User: The target is an Hpt domain-containing protein from Thalassospira lucentensis.

Target sequence: MGLLDRSRFDEMSSALGKDQFAMLIELLPASYQEERAKILKAIEDKDHETFHRAAHTIKGMAGNMAAEDLAEYARSLETYDGAFDEEVHASIAELDRLNEQTVAAMHAALRG

Starting nanobody: QVQLQESGGGLVQAGGSLRLSCTYSGQTSSIKQLGWFRQAPGKERETVATIIYTDDRTQYADAVKGRFTISRDNAKDTVYLEMNSLKPEDTAVYYCASIGLTDRGQFEFNWGQGTQVTVSS

Folding the sequences together gives this model.
Amino acid sequence: MGLLDRSRFDEMSSALGKDQFAMLIELLPASYQEERAKILKAIEDKDHETFHRAAHTIKGMAGNMAAEDLAEYARSLETYDGAFDEEVHASIAELDRLNEQTVAAMHAALRG
Amino acid sequence: QVQLQESGGGLVQAGGSLRLSCTYSGQTSSIKQLGWFRQAPGKERETVATIIYTDDRTQYADAVKGRFTISRDNAKDTVYLEMNSLKPEDTAVYYCASIGLTDRGQFEFNWGQGTQVTVSS
């Protein structure tokens, strides 16, 4: 698995068209922040259902963009049933890092 | 599904101005981004301007920066393209488009039918 499956990424860019795919990449940081806010609220409220649904959405977004590492990490959170303690906050920090790296990789890949 | 309807196209002299409107309806709660695209005869369709639905951040093609403005009216479910200092090169069919995101993380693209803008020299 890798940060970005370049073969799959390039196939999707061709199928959608570069303009549509670029539009989608511009959307990703905003959409991620919306789901992240739901995750933080879910942790505050001890709401595993909302936590899982937000992680599921991030997994879906990442998967649709060929971002395998981010999707796999989000998948691990999607099934998390443990306590909302410091370990889960460390996991959210890691999710943030992967999202930032993924966005950067997609922009670089789109340029060439 | 989101339905999009453009209006406001027409014939205008170079240097003139025109305002395009696009109303959106249907599953509008899924919309995350709206944009304007254009296609001139014999050319590929190109991005003109985009706006993030939730925070109104905008981006523009280099060819239109400083001349075109994308904006949105939250109350009317309408996105606008204000076009100033029009040039013959801006002649094209202009399309409104949306990107939506389902609660399962799937992206949805929808397109309007297009509106013709013709800029005479």

All structures and binding effects here are computed predictions, not experimental findings.

Is Thr50Val, in the binder's CDR2, worth pursuing for binding?

Expert: No, it is predicted to bind worse, so the starting design remains the incumbent. Valine replaces a hydroxyl with a methyl, but neither design is placed reliably on the target, so contacts cannot explain the result.

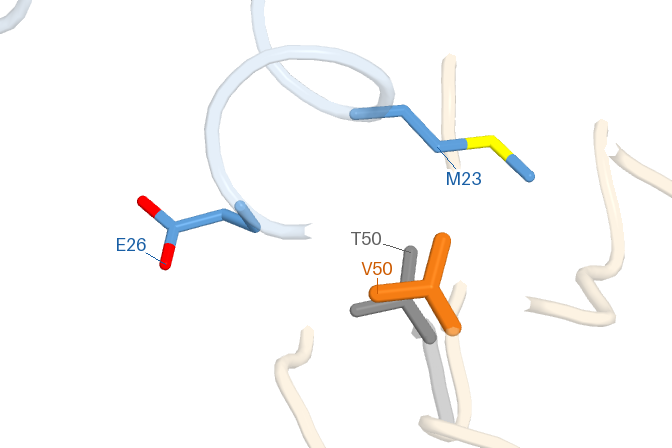
Thr50Val near target Met23 and Glu26, with the old side chain gray, the new one orange and target residues blue. Each close-up shows one of several predicted models, with close polar atoms joined by dashes; the description keeps to bonds found in a majority of the models.

User: Does the Phe107Val variant, in CDR3, outperform the incumbent?

Expert: No, it is predicted to underperform. An aromatic ring gives way to a small branched side chain, with no dependable pose to interpret.

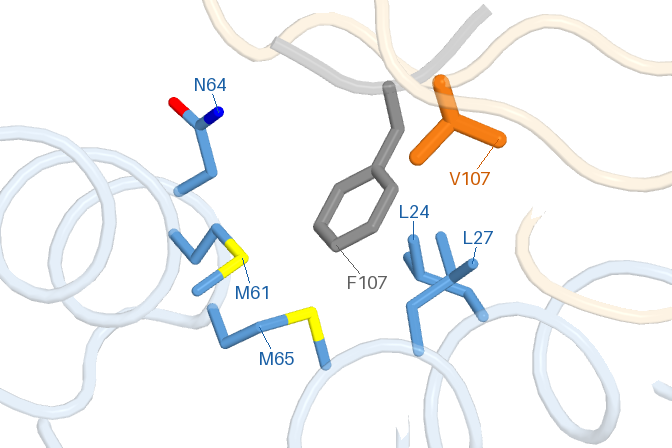
Phe107Val near target Leu24, Met61 and Met65.

User: Is Phe109Leu, also in CDR3, expected to enhance or reduce affinity?

Expert: It is expected to reduce it. Leucine stays hydrophobic but lacks the ring, and its contacts are uncertain.

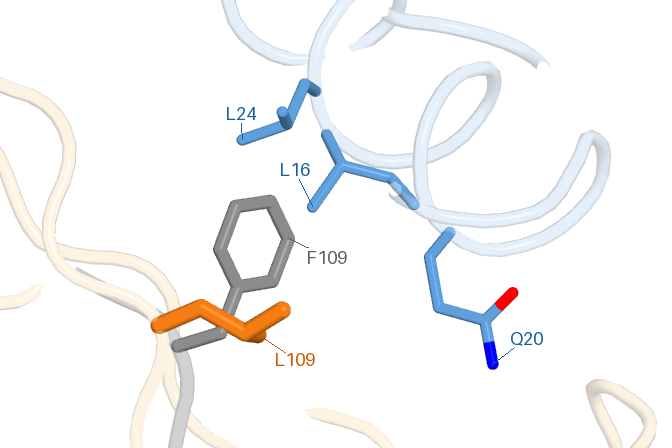
Phe109Leu near target Leu16, Gln20 and Leu24.

User: Is the variant with Lys32Val in CDR1 and Ile99Trp in CDR3 worse at binding than the incumbent?

Expert: Yes, it is modelled as worse. It removes a charge and adds bulk, but the docking remains unsettled and neither edit can be singled out.

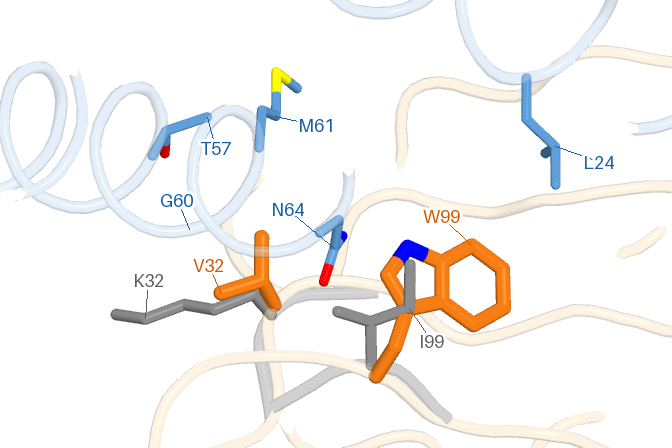
Lys32Val and Ile99Trp, with the old binder laid onto the new pose, and target Leu24, Thr57 and Met61.

User: Is Ile52Tyr in CDR2 with Phe109Val in CDR3 worth pursuing?

Expert: No, predicted binding is worse. One loop gains a ring and the other loses one, with no trustworthy contacts to show which matters.

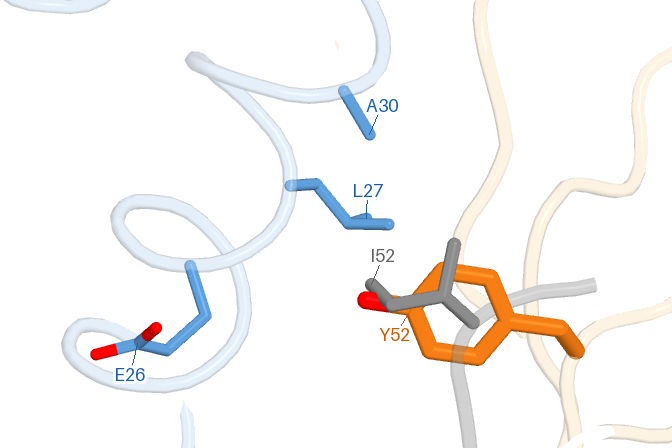
Ile52Tyr near target Glu26, Leu27 and Ala30.

User: Does Asp103Tyr with Phe109Ile, both in CDR3, outperform the incumbent?

Expert: No, it underperforms in the predictions. The loop trades an acid for a ring and a ring for a branched chain, and its placement stays unresolved.

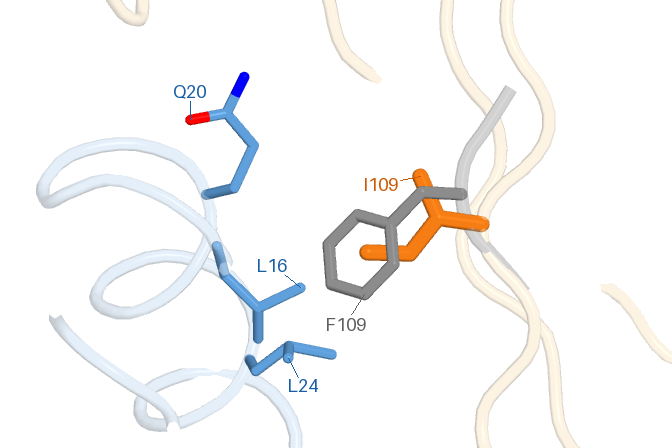
Phe109Ile beside target Leu16, Gln20 and Leu24.

User: Should Thr50Leu in CDR2 with Phe109Leu in CDR3 raise or lower affinity?

Expert: The pair is expected to lower it. Phe109Leu is unfavorable alone, and a larger, nonpolar residue at binder position 50 does not rescue it. No reliable contacts explain why.

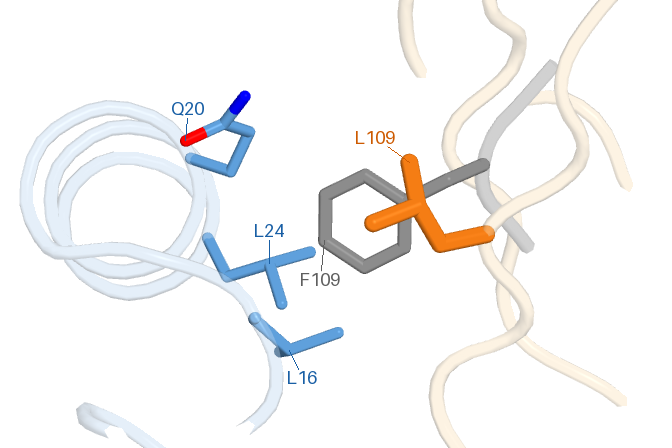
Phe109Leu beside target Leu16, Gln20 and Leu24.

User: Is the Leu34Met variant, in CDR1, worse than the incumbent?

Expert: No, it is predicted to bind better and becomes the incumbent. The binder now has a credible pose, in which its Met34 only grazes target Met23. So little contact suggests an indirect effect, perhaps the flexible methionine helping neighboring loops settle.

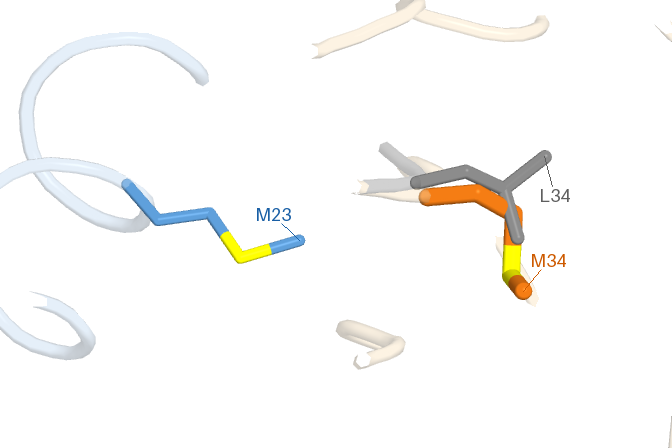
Leu34Met near target Met23.

User: Is Phe107Tyr in CDR3 worth adding?

Expert: No, computed binding is worse. Binder Phe107 rests against target Leu24, Leu28, Met61 and Met65. Tyrosine keeps Leu24 and Met61 and picks up Leu27, but loses Leu28 and Met65. Its hydroxyl probably suits this hydrophobic patch poorly.

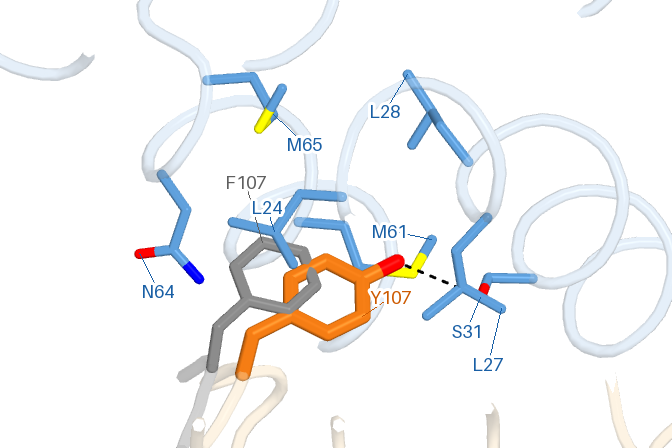
Phe107Tyr among target Leu24, Leu27, Leu28, Met61 and Met65.

User: Does Thr54Ser in CDR2 outperform the incumbent?

Expert: Yes, by a large predicted margin, and it is carried forward with Leu34Met. Threonine only brushes target Ala30 and Glu34, whereas serine sits against Glu34. Dropping the methyl may let this small polar residue approach the acid more closely.

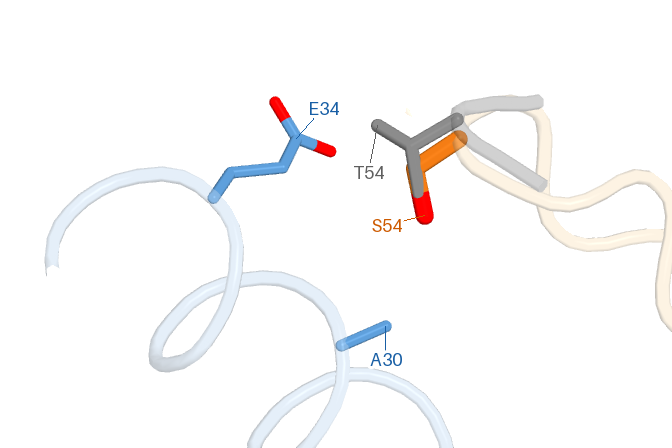
Thr54Ser near target Ala30 and Glu34.

User: Is Leu101Asp in CDR3 expected to enhance or reduce affinity?

Expert: It is expected to reduce it sharply. Binder Leu101 lies against target Met61, and with aspartate the pose becomes uncertain. Burying a charge against methionine is probably costly.

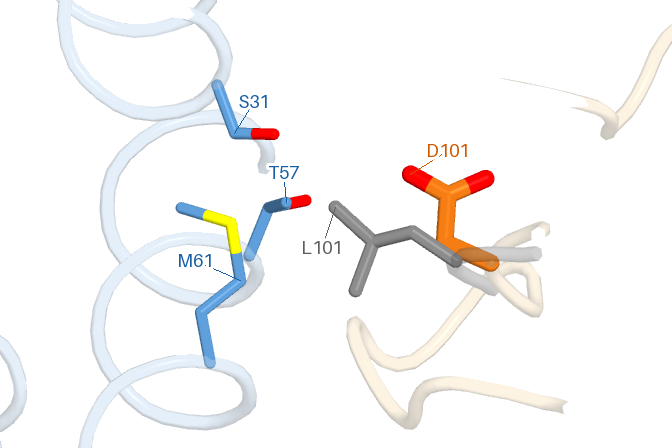
Leu101Asp near target Ser31, Thr57 and Met61.

User: Is the Thr50Lys variant, in CDR2, worse than the incumbent?

Expert: Yes, it is predicted to be far worse. Binder Thr50 contacts target Met23, while the lysine variant has no dependable placement. A long, charged side chain may not fit there.

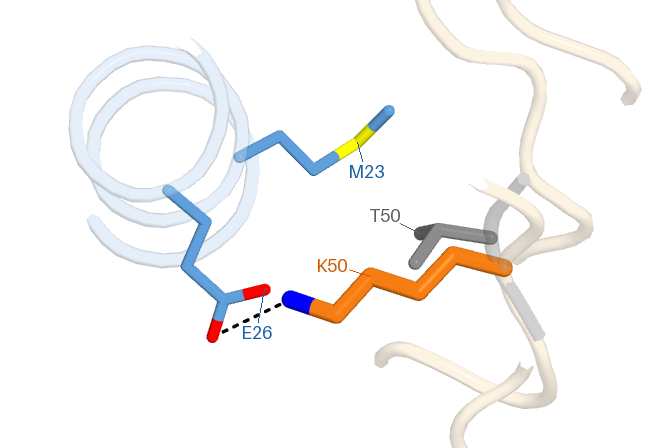
Thr50Lys near target Met23 and Glu26.

User: Is Ile52Phe in CDR2 with Gln106Ser in CDR3 worth pursuing?

Expert: No, modelled binding is much worse. In the incumbent, Ile52 leans on target Leu27 and Gln106 skims target Asn64, but the variant no longer docks convincingly. The ring may crowd Leu27, though neither edit is isolated.

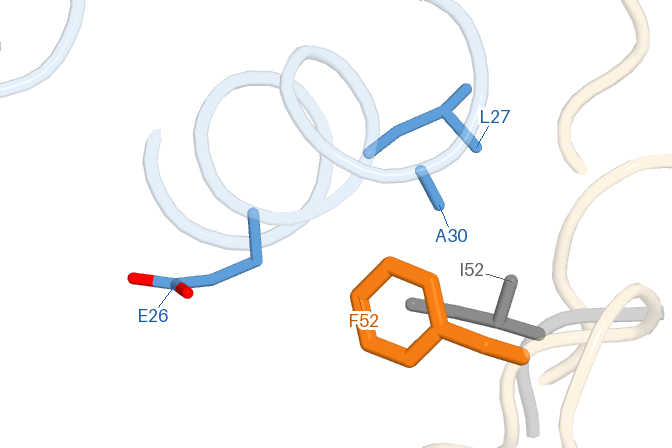
Ile52Phe near target Glu26, Leu27 and Ala30.

User: Does Ile99Trp with Gly105Thr, both in CDR3, outperform the incumbent?

Expert: No, it is predicted to fall far short. Tryptophan keeps isoleucine's contacts with target Met23, Leu24 and Leu27. Threonine meets target Thr57, Gly60 and Met61 and retains the backbone hydrogen bond to Asn64, but loses glycine's bond to the Met61 backbone.

The pose also shifts. Binder Gln33 loses its contact and hydrogen bond with target Met23, and binder Phe37 leaves target Asp19. New contacts, from binder Thr47 and Phe109 to target Met23 and from binder Phe107 to target Leu27, apparently do not compensate. Bulk at either edited position could be responsible.

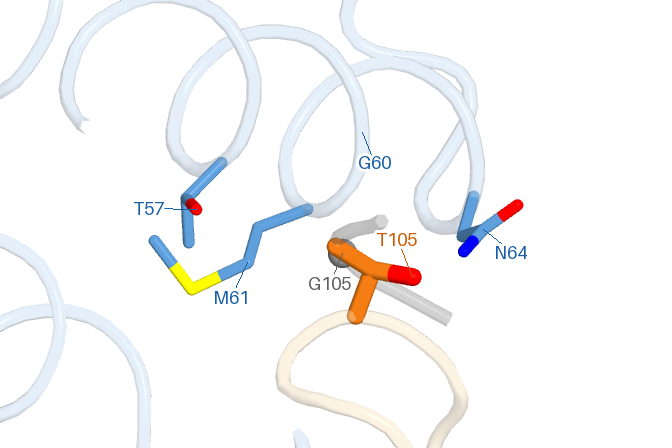
Gly105Thr near target Thr57, Gly60, Met61 and Asn64.

User: Should Ser54Asp in CDR2 with Phe109Ile in CDR3 raise or lower affinity?

Expert: The pair is expected to lower it greatly. Binder Ser54 contacts target Glu34, and binder Phe109 covers target Leu16, Gln20 and Leu24; after the edits, no reliable pose remains. Repulsion between acids, loss of the ring's broad surface, or both could explain it.

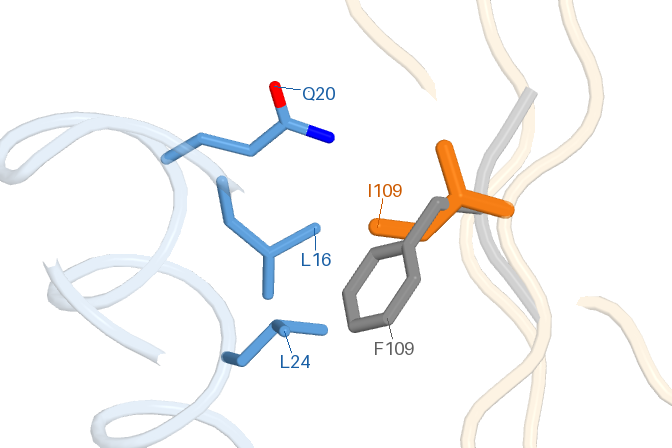
Phe109Ile with target Leu16, Gln20 and Leu24.

User: Is Gln33Asn in CDR1 with Ala97His in CDR3 worse than the incumbent?

Expert: Yes, predicted binding is far worse. The shorter asparagine still reaches target Leu27 but loses glutamine's contact with target Met23 and the hydrogen bond to its backbone. Alanine grazes that methionine, whereas histidine contacts and hydrogen-bonds to target Gln20. Binder Phe37 also leaves target Asp19, so the losses seem to outweigh the new bond.

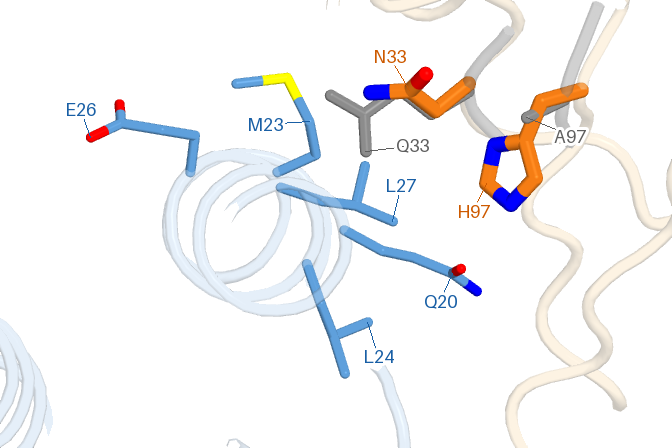
Gln33Asn and Ala97His near target Gln20, Met23 and Leu27.

User: Is Ile52Leu with Arg57Phe, both in CDR2, worth pursuing?

Expert: No, it is computed to bind much worse. Leucine preserves the contact with target Leu27, but arginine's light touch on target Glu26 goes, and phenylalanine finds no lasting partner. Binder Phe107 gains target Leu27, while binder Gln33 loses its bond to the target Met23 backbone. Altered branching or the loss of a positive charge near Glu26 may contribute.

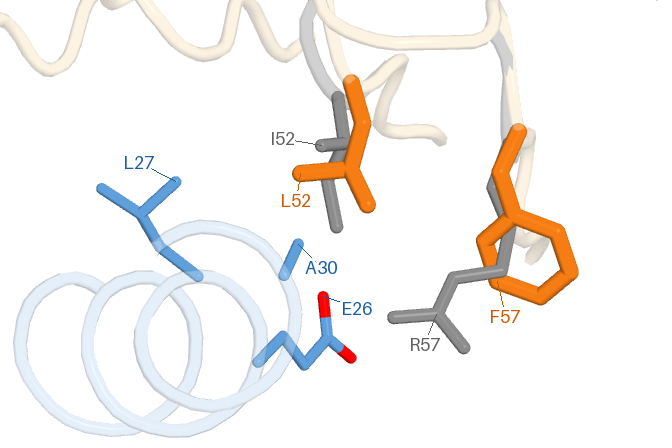
Ile52Leu and Arg57Phe near target Glu26, Leu27 and Ala30.

User: Does Arg104Ser with Gln106Ala, both in CDR3, outperform the incumbent?

Expert: Yes, it is predicted to outperform, and both edits join the incumbent. Arginine lies against target His56, whereas serine only skims His56, Thr57 and Gly60. Alanine, like glutamine, grazes target Asn64. These contacts do not explain the gain, though trimming long, flexible side chains might make the loop easier to order.

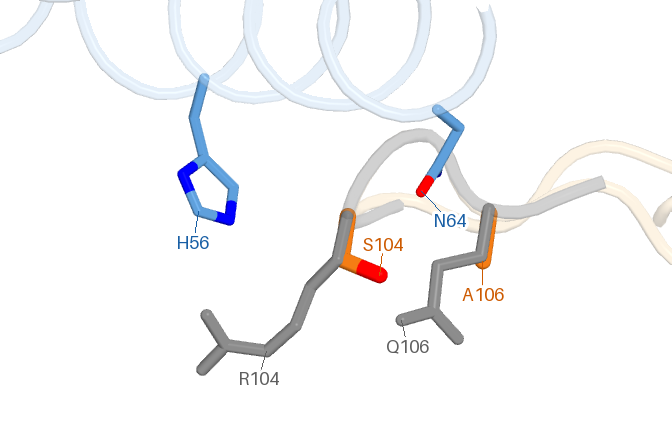
Arg104Ser and Gln106Ala near target His56 and Asn64.

User: Is Gly105Phe in CDR3 expected to enhance or reduce affinity?

Expert: It is expected to reduce it greatly. Phenylalanine contacts target His56, Thr57 and Gly60 and keeps the backbone bond to Asn64, but loses the one to Met61. Binder Gln33 and Thr50 lose hydrogen bonds to target Glu26, and binder Arg45 loses its salt bridge to target Asp19. In exchange, the binder's Thr47 backbone bonds to Asp19 and its Phe107 reaches target Leu27. A side chain here probably blocks the close approach that glycine allows.

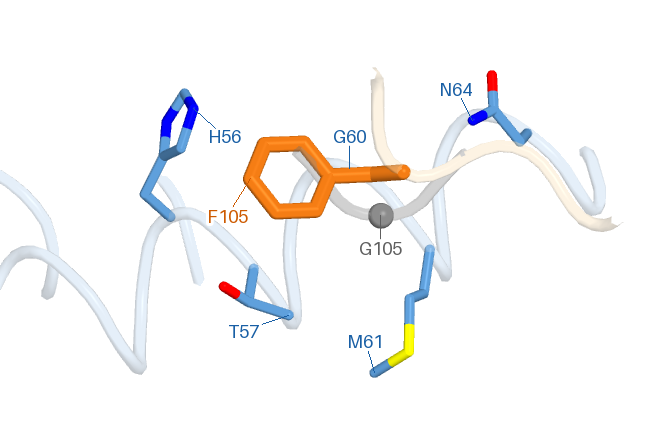
Gly105Phe near target His56, Thr57, Gly60, Met61 and Asn64.

User: Which design is best overall, and what does this target want?

Expert: The best carries Leu34Met, Thr54Ser, Arg104Ser and Gln106Ala. It is predicted to bind far better than the start, with a confidently modelled interface.

Final sequence: QVQLQESGGGLVQAGGSLRLSCTYSGQTSSIKQMGWFRQAPGKERETVATIIYSDDRTQYADAVKGRFTISRDNAKDTVYLEMNSLKPEDTAVYYCASIGLTDSGAFEFNWGQGTQVTVSS

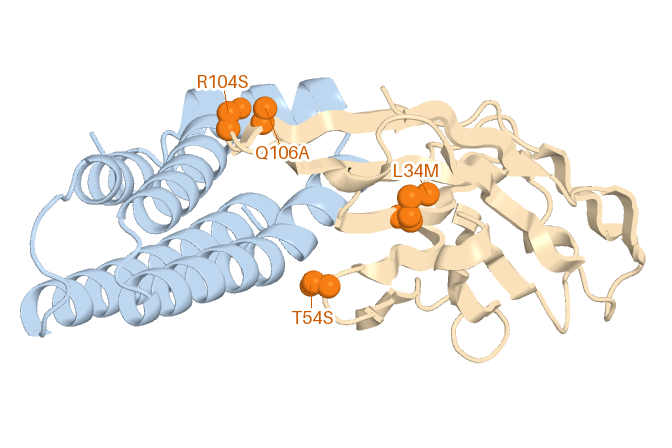
The final complex, with the target pale blue, the binder pale orange and side chains that differ from the start as orange spheres.

The predictions favor a hydrophobic center against the target's helices. Binder Ile99 covers target Met23, Leu24 and Leu27, binder Ile52 meets Leu27, and binder Leu101 meets target Met61. The binder's Phe107 spans target Leu24, Leu28, Met61 and Met65, and its Phe109 covers Leu16, Gln20 and Leu24.

Around that center, they favor polar partners for the target's acids: binder Lys32 and a small Ser54 at Glu34, binder Gln33 and Thr50 at Glu26, and framework Arg45, alongside Phe37, at Asp19. They also favor methionine at binder position 34, and glycine at 105 between small neighbors, with its backbone bonding to target Met61 and Asn64.

They disfavor aspartate at binder position 101, lysine at 50, a hydroxyl on the ring at 107 and bulk at 105. Variants that shrink Phe107 or Phe109 also fare worse, as do those that gain contacts while giving up the hydrogen bonds of Gln33 or Gly105.